Shaping a minibinder against a YdhG-like protein

Our target is a YdhG-like domain-containing protein from Rhodobacterales: MTEICDPKLAEAFAAFPAGPRAGLLKLRALILRSAAELPQAQPLQETLKWGQPAYLAPRGSTLRLGCPRQGGFALYVHCQSRLIPDYLEQFEGLDRIEGTRAILFRSADEIDPIRHGWLIRRALTYRVRR

We start from this helical minibinder of 79 residues: SRLRRLKRRFLRMIKEFLSPAEYAAVRRVVGGLNIKQLQAYAERVLERYKKRLGQGFISAMAAVMDEIDYVVANHPGDQ

Modelled complex:
């Protein structure tokens, strides 16, 4: 378990409803684990962006965690990136999607470390040459 | 212009959450801002109201802020 040391970041996680918070912490763990496995994603910046926990690698696109207005929780990507379109080419029909910006979840059990880890790793290496 | 369109989107969203008096104050400030000033001001509005208005407001603000950040990064001189 990776401790949240920044008081503002800890406050942001504490402010989430308990059910969504469990799922968001599981997504956080997957993001941190994914970055640890990718030298090009290090060091990973964990901060707040627009009041939401945010994750940015040196050559990545920002990932954010939050609770959408309609309930549940979400993994947010930059809405003008190719991340969601590219993800859907690989994993069509498996998720609830909001436009080009979010994967939506009702519970932590919906998190698939392989499928959602794929999206996370592409975000963390978004601007790395391929 | 992209700036005018973003101001309208921001103000429409804010109107859903703020009282008429609060909205009027925000609208007065927004009218005179350039894109970088809008970005900074929107962050202050978020910080000021996030505790009272909660996660729905935070998510709505984040959606608008995502677009503002894009324009700042890619079209900084656009008015």
């Amino acid at each position: 378990m990776t401790e949240i040391c920044d008081p503002k970041l800890a406050e942001a996680f504490a402010a989430f409803p308990a059910g969504p918070r469990a799922g968001l912490l599981k997504l956080r763990a997957l993001i941190l684990r994914s970055a640890a496995e990718l030298p090009q994603a290090q060091p990973l910046q964990e901060t707040l962006k627009w009041g939401q926990p945010a994750y940015l690698a040196p050559r990545g696109s920002t990932l954010r965690l939050g609770c959408p207005r309609q309930g549940g929780f979400a993994l947010y990507v930059h809405c003008q990136s190719r991340l969601i379109p590219d993800y859907l080419e690989q994993f069509e029909g498996l998720d609830r999607i909001e436009g080009t910006r979010a994967i939506l979840f009702r519970s932590a059990d919906e998190i698939d470390p392989i499928r959602h880890g794929w999206l996370i790793r592409r975000a963390l290496t978004y601007r790395v040459r391929r | 212009s992209r700036l005018r369109r973003l101001k309208r989107r921001f103000l429409r969203m804010i109107k859903e959450f703020l009282s008429p008096a609060e909205y009027a104050a925000v609208r007065r400030v927004v009218g005179g801002l350039n894109i970088k000033q809008l970005q900074a001001y929107a962050e202050r509005v978020l910080e000021r109201y996030k505790k009272r208005l909660g996660q729905g407001f935070i998510s709505a603000m984040a959606a608008v802020m995502d677009e503002i950040d894009y324009v700042v990064a890619n079209h900084p001189g656009d008015q």

The site is made largely of target strands and loops. The strands supply K49, Q52, R64 and Y76, and the loops supply F16, W50, C67, R69, H78, C79, Q80 and R101. Every structure here is computed, and every verdict on binding comes from a predicted interface rather than a measurement.

At the start, the binder meets this surface mostly through helix 4. Its A62, M65, D66 and D69 gather around target W50, joined by L46 from helix 3. Near the beginning of helix 4, Q55 and S59 reach target C67, and farther along Y70 rests on target H78 and Q80. From helix 1, binder E16 and F17 meet target R69. We compare each mutant with the current lead, meaning the best design up to that point.

1. We begin with Q55→F, which is predicted to be harmless but no help. On binder helix 4, glutamine lies against target F16 and C67, and phenylalanine keeps those same neighbours. Elsewhere, binder S59 comes to touch target Y76, and binder E67 touches target Q80, without an evident benefit. The starting design remains the current lead.

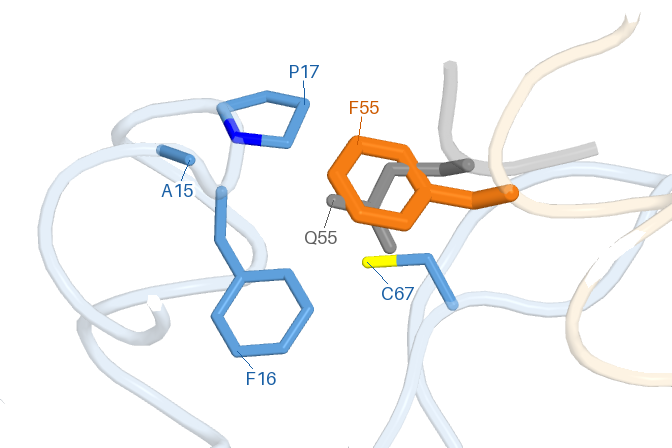
Binder Q55→F beside target A15, F16, P17 and C67, with the old side chain gray, the new one orange and the target's residues blue. The close-ups each come from a single predicted structure, whose polar contacts are dashed; the description keeps to bonds found in a majority of the models.

2. With S59→T, the binder is about as likely to bind as before, by the model. This helix 4 serine hydrogen-bonds to the backbone of target C67. Threonine also has a hydroxyl and preserves the bond, while adding contact with target C67, P68 and Y76. There seems to be room for its extra methyl group but little reward, so we keep serine.

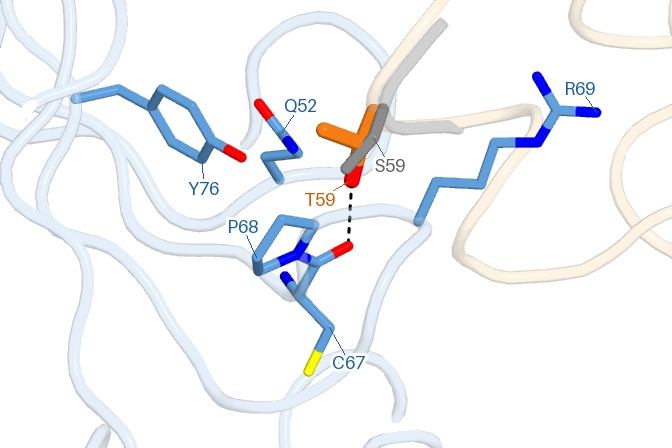
The S59→T mutation among target Q52, C67, P68, R69 and Y76.

3. At the same position, S59→L is expected to give a weaker binder. Leucine has no hydroxyl to offer the backbone of target C67, and the model finds no reliable placement for this mutant. The missing hydrogen bond, the added bulk or both could be responsible.

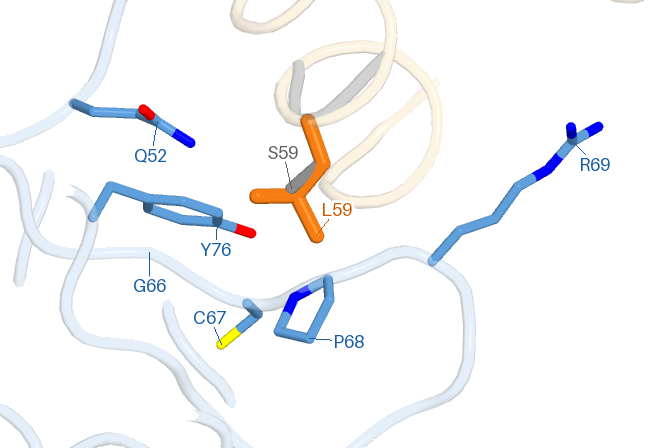
The S59→L mutant laid onto the earlier design's pose, near target Q52, C67, P68 and Y76.

4. The mutation D66→L is predicted to be harmful. Aspartate on binder helix 4 sits against target W50, whereas with leucine the binding arrangement becomes uncertain. A hydrophobic side chain may look like a natural partner for tryptophan, but the result suggests that this position needs a polar group. We leave the mutation behind.

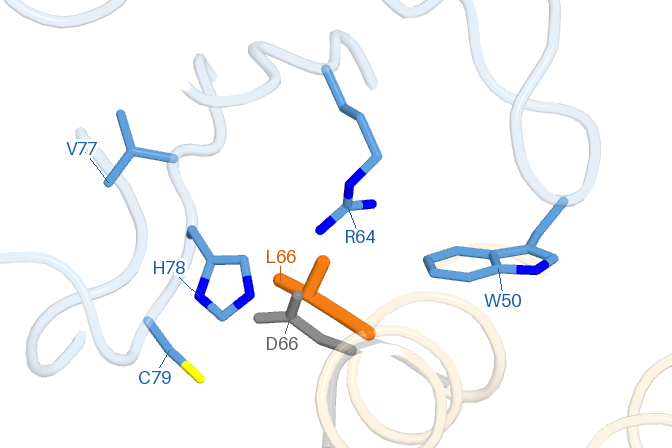
Binder D66→L with target W50, R64, V77, H78 and C79.

5. On helix 3, Q39→Y makes the design far more likely to bind, by the model. Glutamine has no consistent contact with the target, but tyrosine both lies against target W50 and hydrogen-bonds to it. Binder I58 also picks up contact with target G51. A ring tipped with a hydroxyl plausibly suits tryptophan, which offers a broad nonpolar face as well as polar atoms. This mutant becomes the current lead.

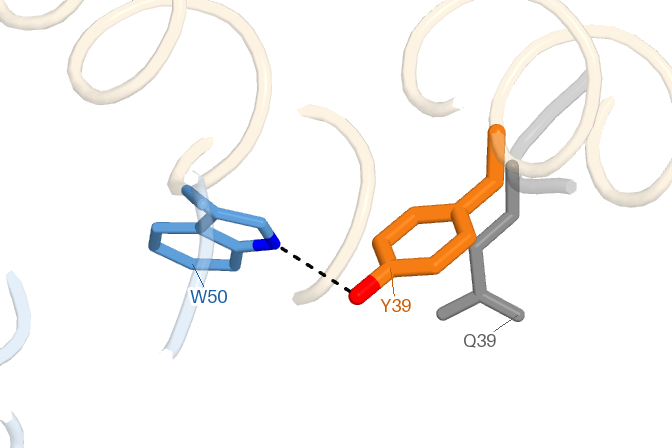
The Q39→Y mutation next to target W50.

6. The charge reversal E16→R is predicted to be harmful. Glutamate on binder helix 1 forms a salt bridge with target R69, and arginine instead puts a positive charge close to that positive side chain. Trading attraction for repulsion is the likely cost, and glutamate stays.

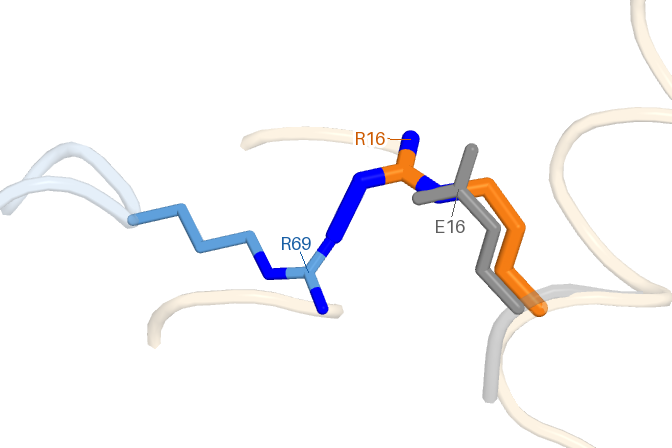
Binder E16→R and target R69.

7. We return to Q55→F, now with Y39 in the binder, and this mutant is expected to be a weaker binder than the current lead. Phenylalanine retains glutamine's contacts with target F16 and C67 and adds target P17, so the contacts do not explain the decline. Notice that a mutation that is neutral in one design need not stay neutral in a close relative.

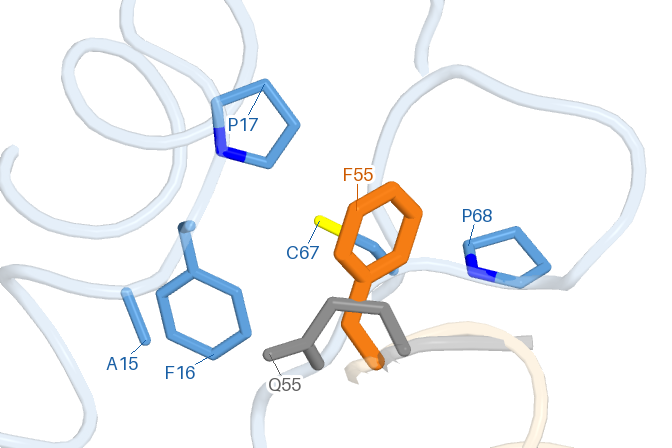
The Q55→F mutation alongside target A15, F16, P17, C67 and P68.

8. The S59→Y mutant is far less likely to bind, by the model. Tyrosine reaches target P68, Y76, E98 and R101, and hydrogen-bonds to E98 and R101. However, serine's bond to the target C67 backbone disappears, as does a salt bridge that the current lead makes between binder D66 and target R64. The large ring probably disturbs the seating of helix 4 more than its new contacts can repay.

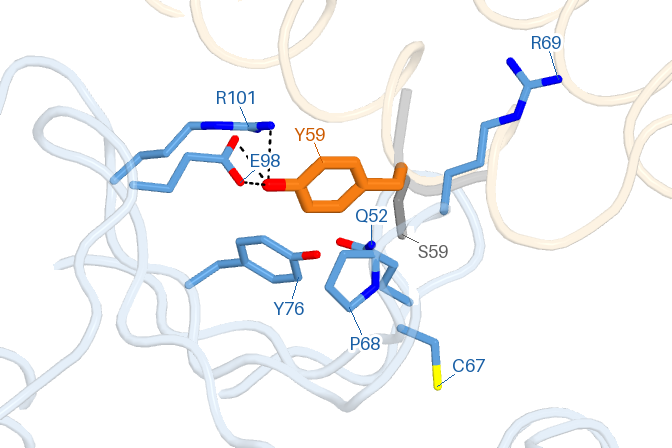
Binder S59→Y among target C67, P68, Y76, E98 and R101.

9. Next comes Q55→M, predicted to be very harmful. Where glutamine rests on target F16 and C67, methionine leaves us without a trustworthy model of the complex. The side chains are similar in size, so the polar amide may matter, although its contacts do not show why. We keep glutamine.

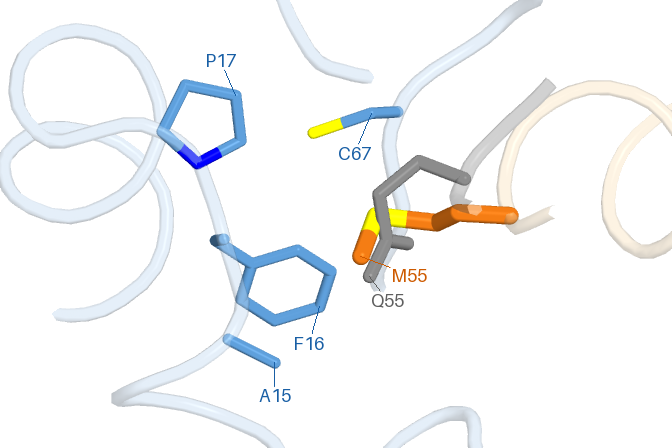
The Q55→M mutation near target A15, F16, P17 and C67.

10. Back on helix 1, F17→A is expected to give a much weaker binder. The phenylalanine ring lies against target R69, and once it is trimmed to a methyl group, the model cannot place the binder with confidence. Aromatic rings pair well with arginine's flat, charged end, so this ring may be an anchor.

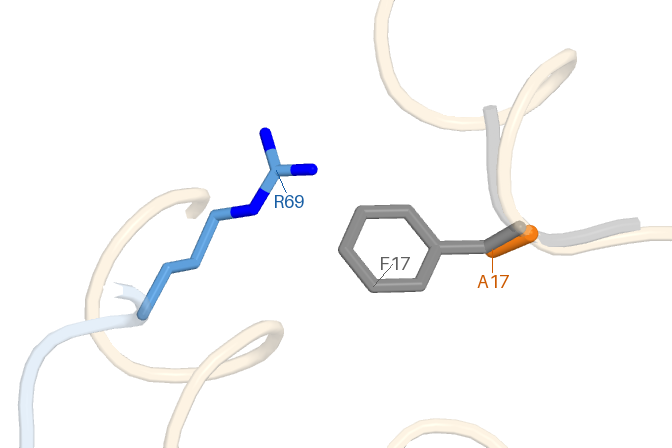
The F17→A mutant laid onto the earlier design's pose, beside target R69.

11. The mutation D66→Q is predicted to be helpful. In the current lead, aspartate touches target W50 and C79, hydrogen-bonds to the C79 backbone and forms a salt bridge with target R64. Glutamine gives up that bridge, keeps the rest and adds contact with target H78. Binder D69 also loses its salt bridge with target K49. A longer, neutral, still polar side chain apparently fits well enough to outweigh these losses. We carry Q66 forward with Y39.

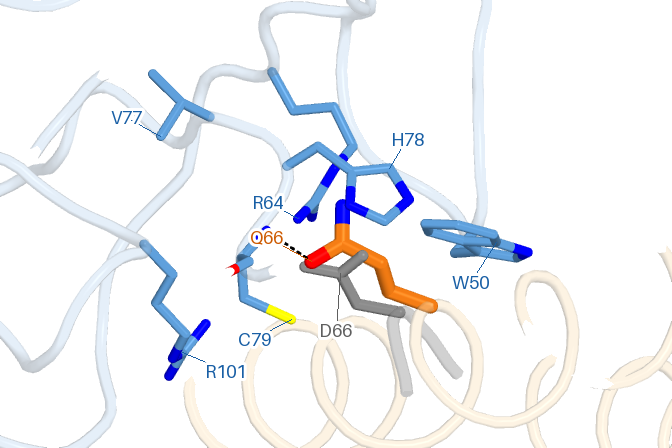
Binder D66→Q with target W50, R64, H78 and C79.

12. With M61→F, the design is less likely to bind, by the model. Neither methionine nor phenylalanine makes a lasting contact with the target from this helix 4 position, so the interface offers no explanation. The rigid ring might upset the binder's own packing. Methionine stays.

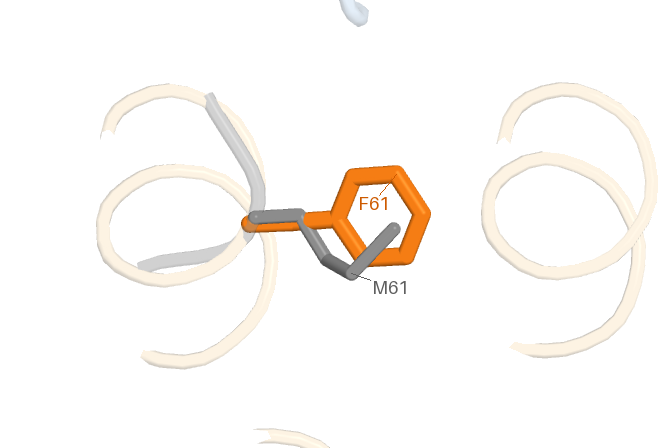
The binder's M61→F mutation, with no target residue close enough to be drawn.

13. One residue along, A62→F is predicted to be strongly harmful. Alanine sits directly against target W50, and the phenylalanine mutant has no convincing bound arrangement. The simplest reading is that helix 4 approaches the target too closely here to accommodate a ring.

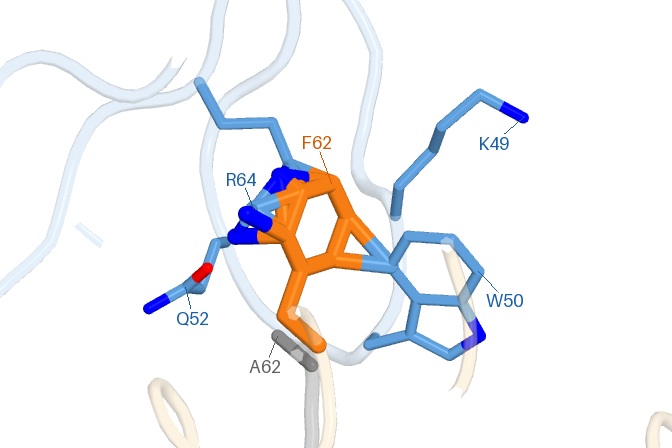
Binder A62→F among target K49, W50, Q52 and R64.

14. The F17→V mutant is expected to be a weaker binder. Valine fails to maintain phenylalanine's contact with target R69, and the changes spread. Binder S59 gains hydrogen bonds to target Y76 and R101, but binder Y39 loses its hydrogen bond to target W50, and binder L46 and I58 lose touch with target W50 and G51, respectively. Being hydrophobic does not seem to be enough at position 17.

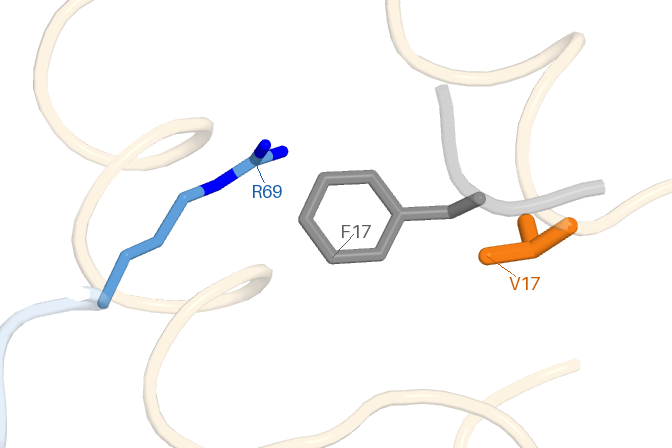
The F17→V mutation beside target R69.

15. Toward the far end of helix 4, Y70→N is predicted to be neutral. Tyrosine rests on target H78 and Q80, while asparagine keeps only Q80. Binder I58 and S59 lose their links to target Q52, binder Q66 loses its bond to the target C79 backbone, and S59 gains contact with target P68. The interface appears to absorb this rearrangement, and the current lead stands.

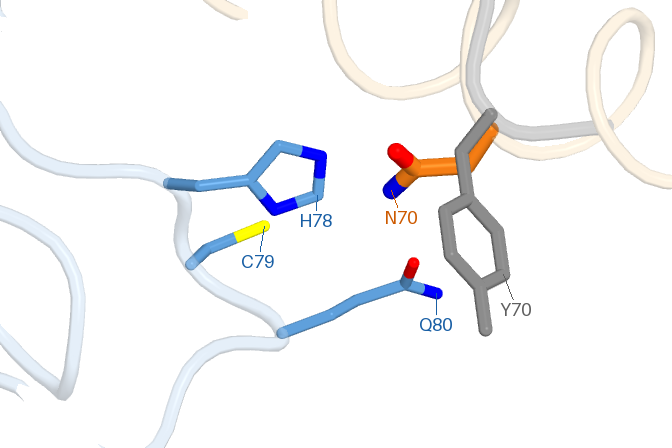
Binder Y70→N with target H78, C79 and Q80.

16. A larger ring there, Y70→W, is expected to bind about as strongly as the current lead. Tryptophan touches target H78 and Q80 just as tyrosine does. Taken with the asparagine mutant, this suggests a position that is tolerant of size and chemistry. With nothing gained, we keep tyrosine.

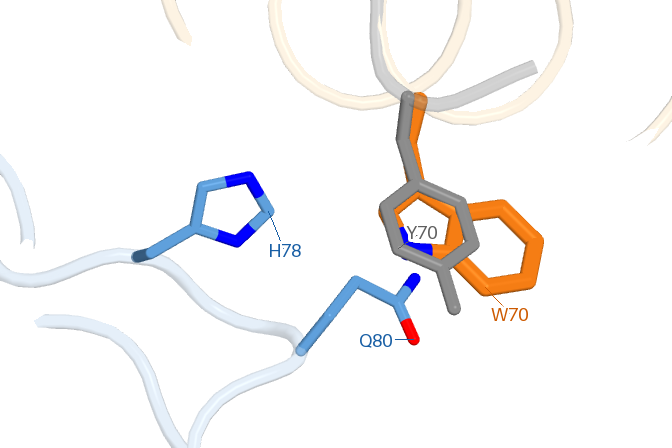
The Y70→W mutation next to target H78 and Q80.

17. The mutation F17→P leaves the design less likely to bind, by the model. Proline does not hold the contact that phenylalanine makes with target R69. It may also strain helix 1, but since alanine and valine are setbacks too, loss of the ring is the more economical explanation.

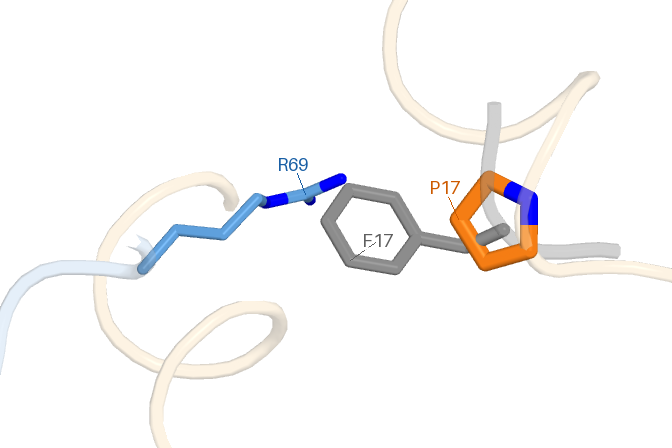
Binder F17→P and target R69.

18. The A63→N mutant is expected to be a stronger binder. Alanine on helix 4 only grazes target R101, whereas asparagine settles against it and hydrogen-bonds to target R64. Meanwhile, contact with target Q52 passes from binder I58 to binder A62. A neutral amide that accepts hydrogen bonds probably suits this arginine-lined patch, and the mutant becomes the current lead.

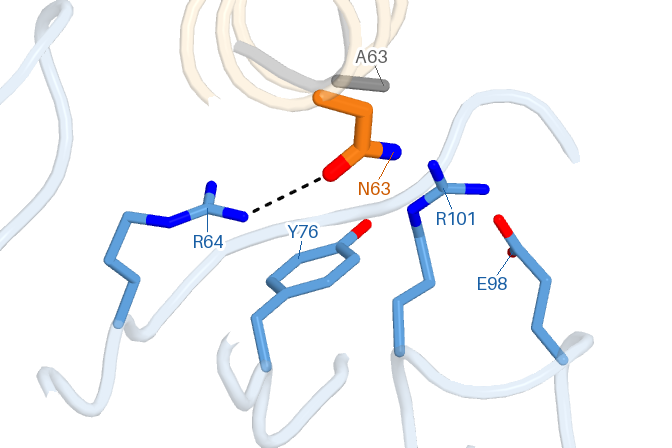
The A63→N mutation among target R64, Y76, E98 and R101.

The best design overall carries Q39→Y, D66→Q and A63→N, and by the model it is far more likely to bind than the starting design, with a confidently predicted interface.

Here is its sequence: SRLRRLKRRFLRMIKEFLSPAEYAAVRRVVGGLNIKQLYAYAERVLERYKKRLGQGFISAMANVMQEIDYVVANHPGDQ

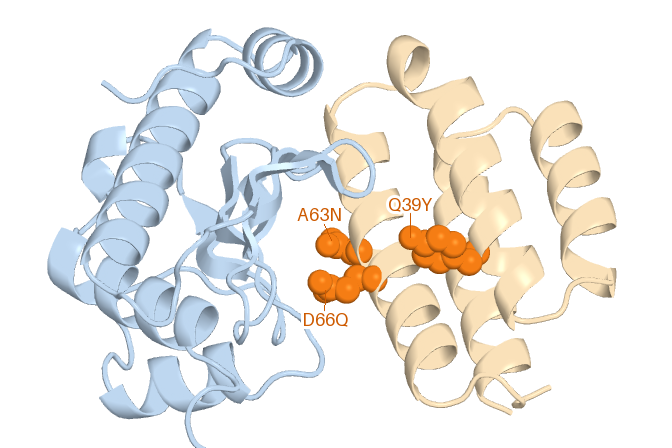
The whole final complex, with the target pale blue, the binder pale orange and the side chains that differ from the start as orange spheres.

So what does this target want from a binder? The predictions favor surrounding target W50. Binder Y39 brings an aromatic ring and a hydrogen bond to it, giving the largest predicted gain, while binder L46, A62, M65, Q66 and D69 complete the packing. In the middle of helix 4 they favor neutral amides. In the final model, binder N63 and Q66 both hydrogen-bond to target R64, and Q66 also bonds to the target C79 backbone.

They also favor small side chains where that helix comes close: alanine at 62, and serine or threonine at 59 to bond with the target C67 backbone. At target R69, the preferred partners are an acid at binder position 16 and phenylalanine at 17. Glutamine is the safest residue tried at binder position 55, while position 70 accepts tyrosine, tryptophan or asparagine.

On the binder, the predictions argue against bulk at 59 or 62, a positive charge at 16, removing the ring at 17, hydrophobic replacements at 55 or 66, and phenylalanine at 61, even though that position has no regular contact with the target.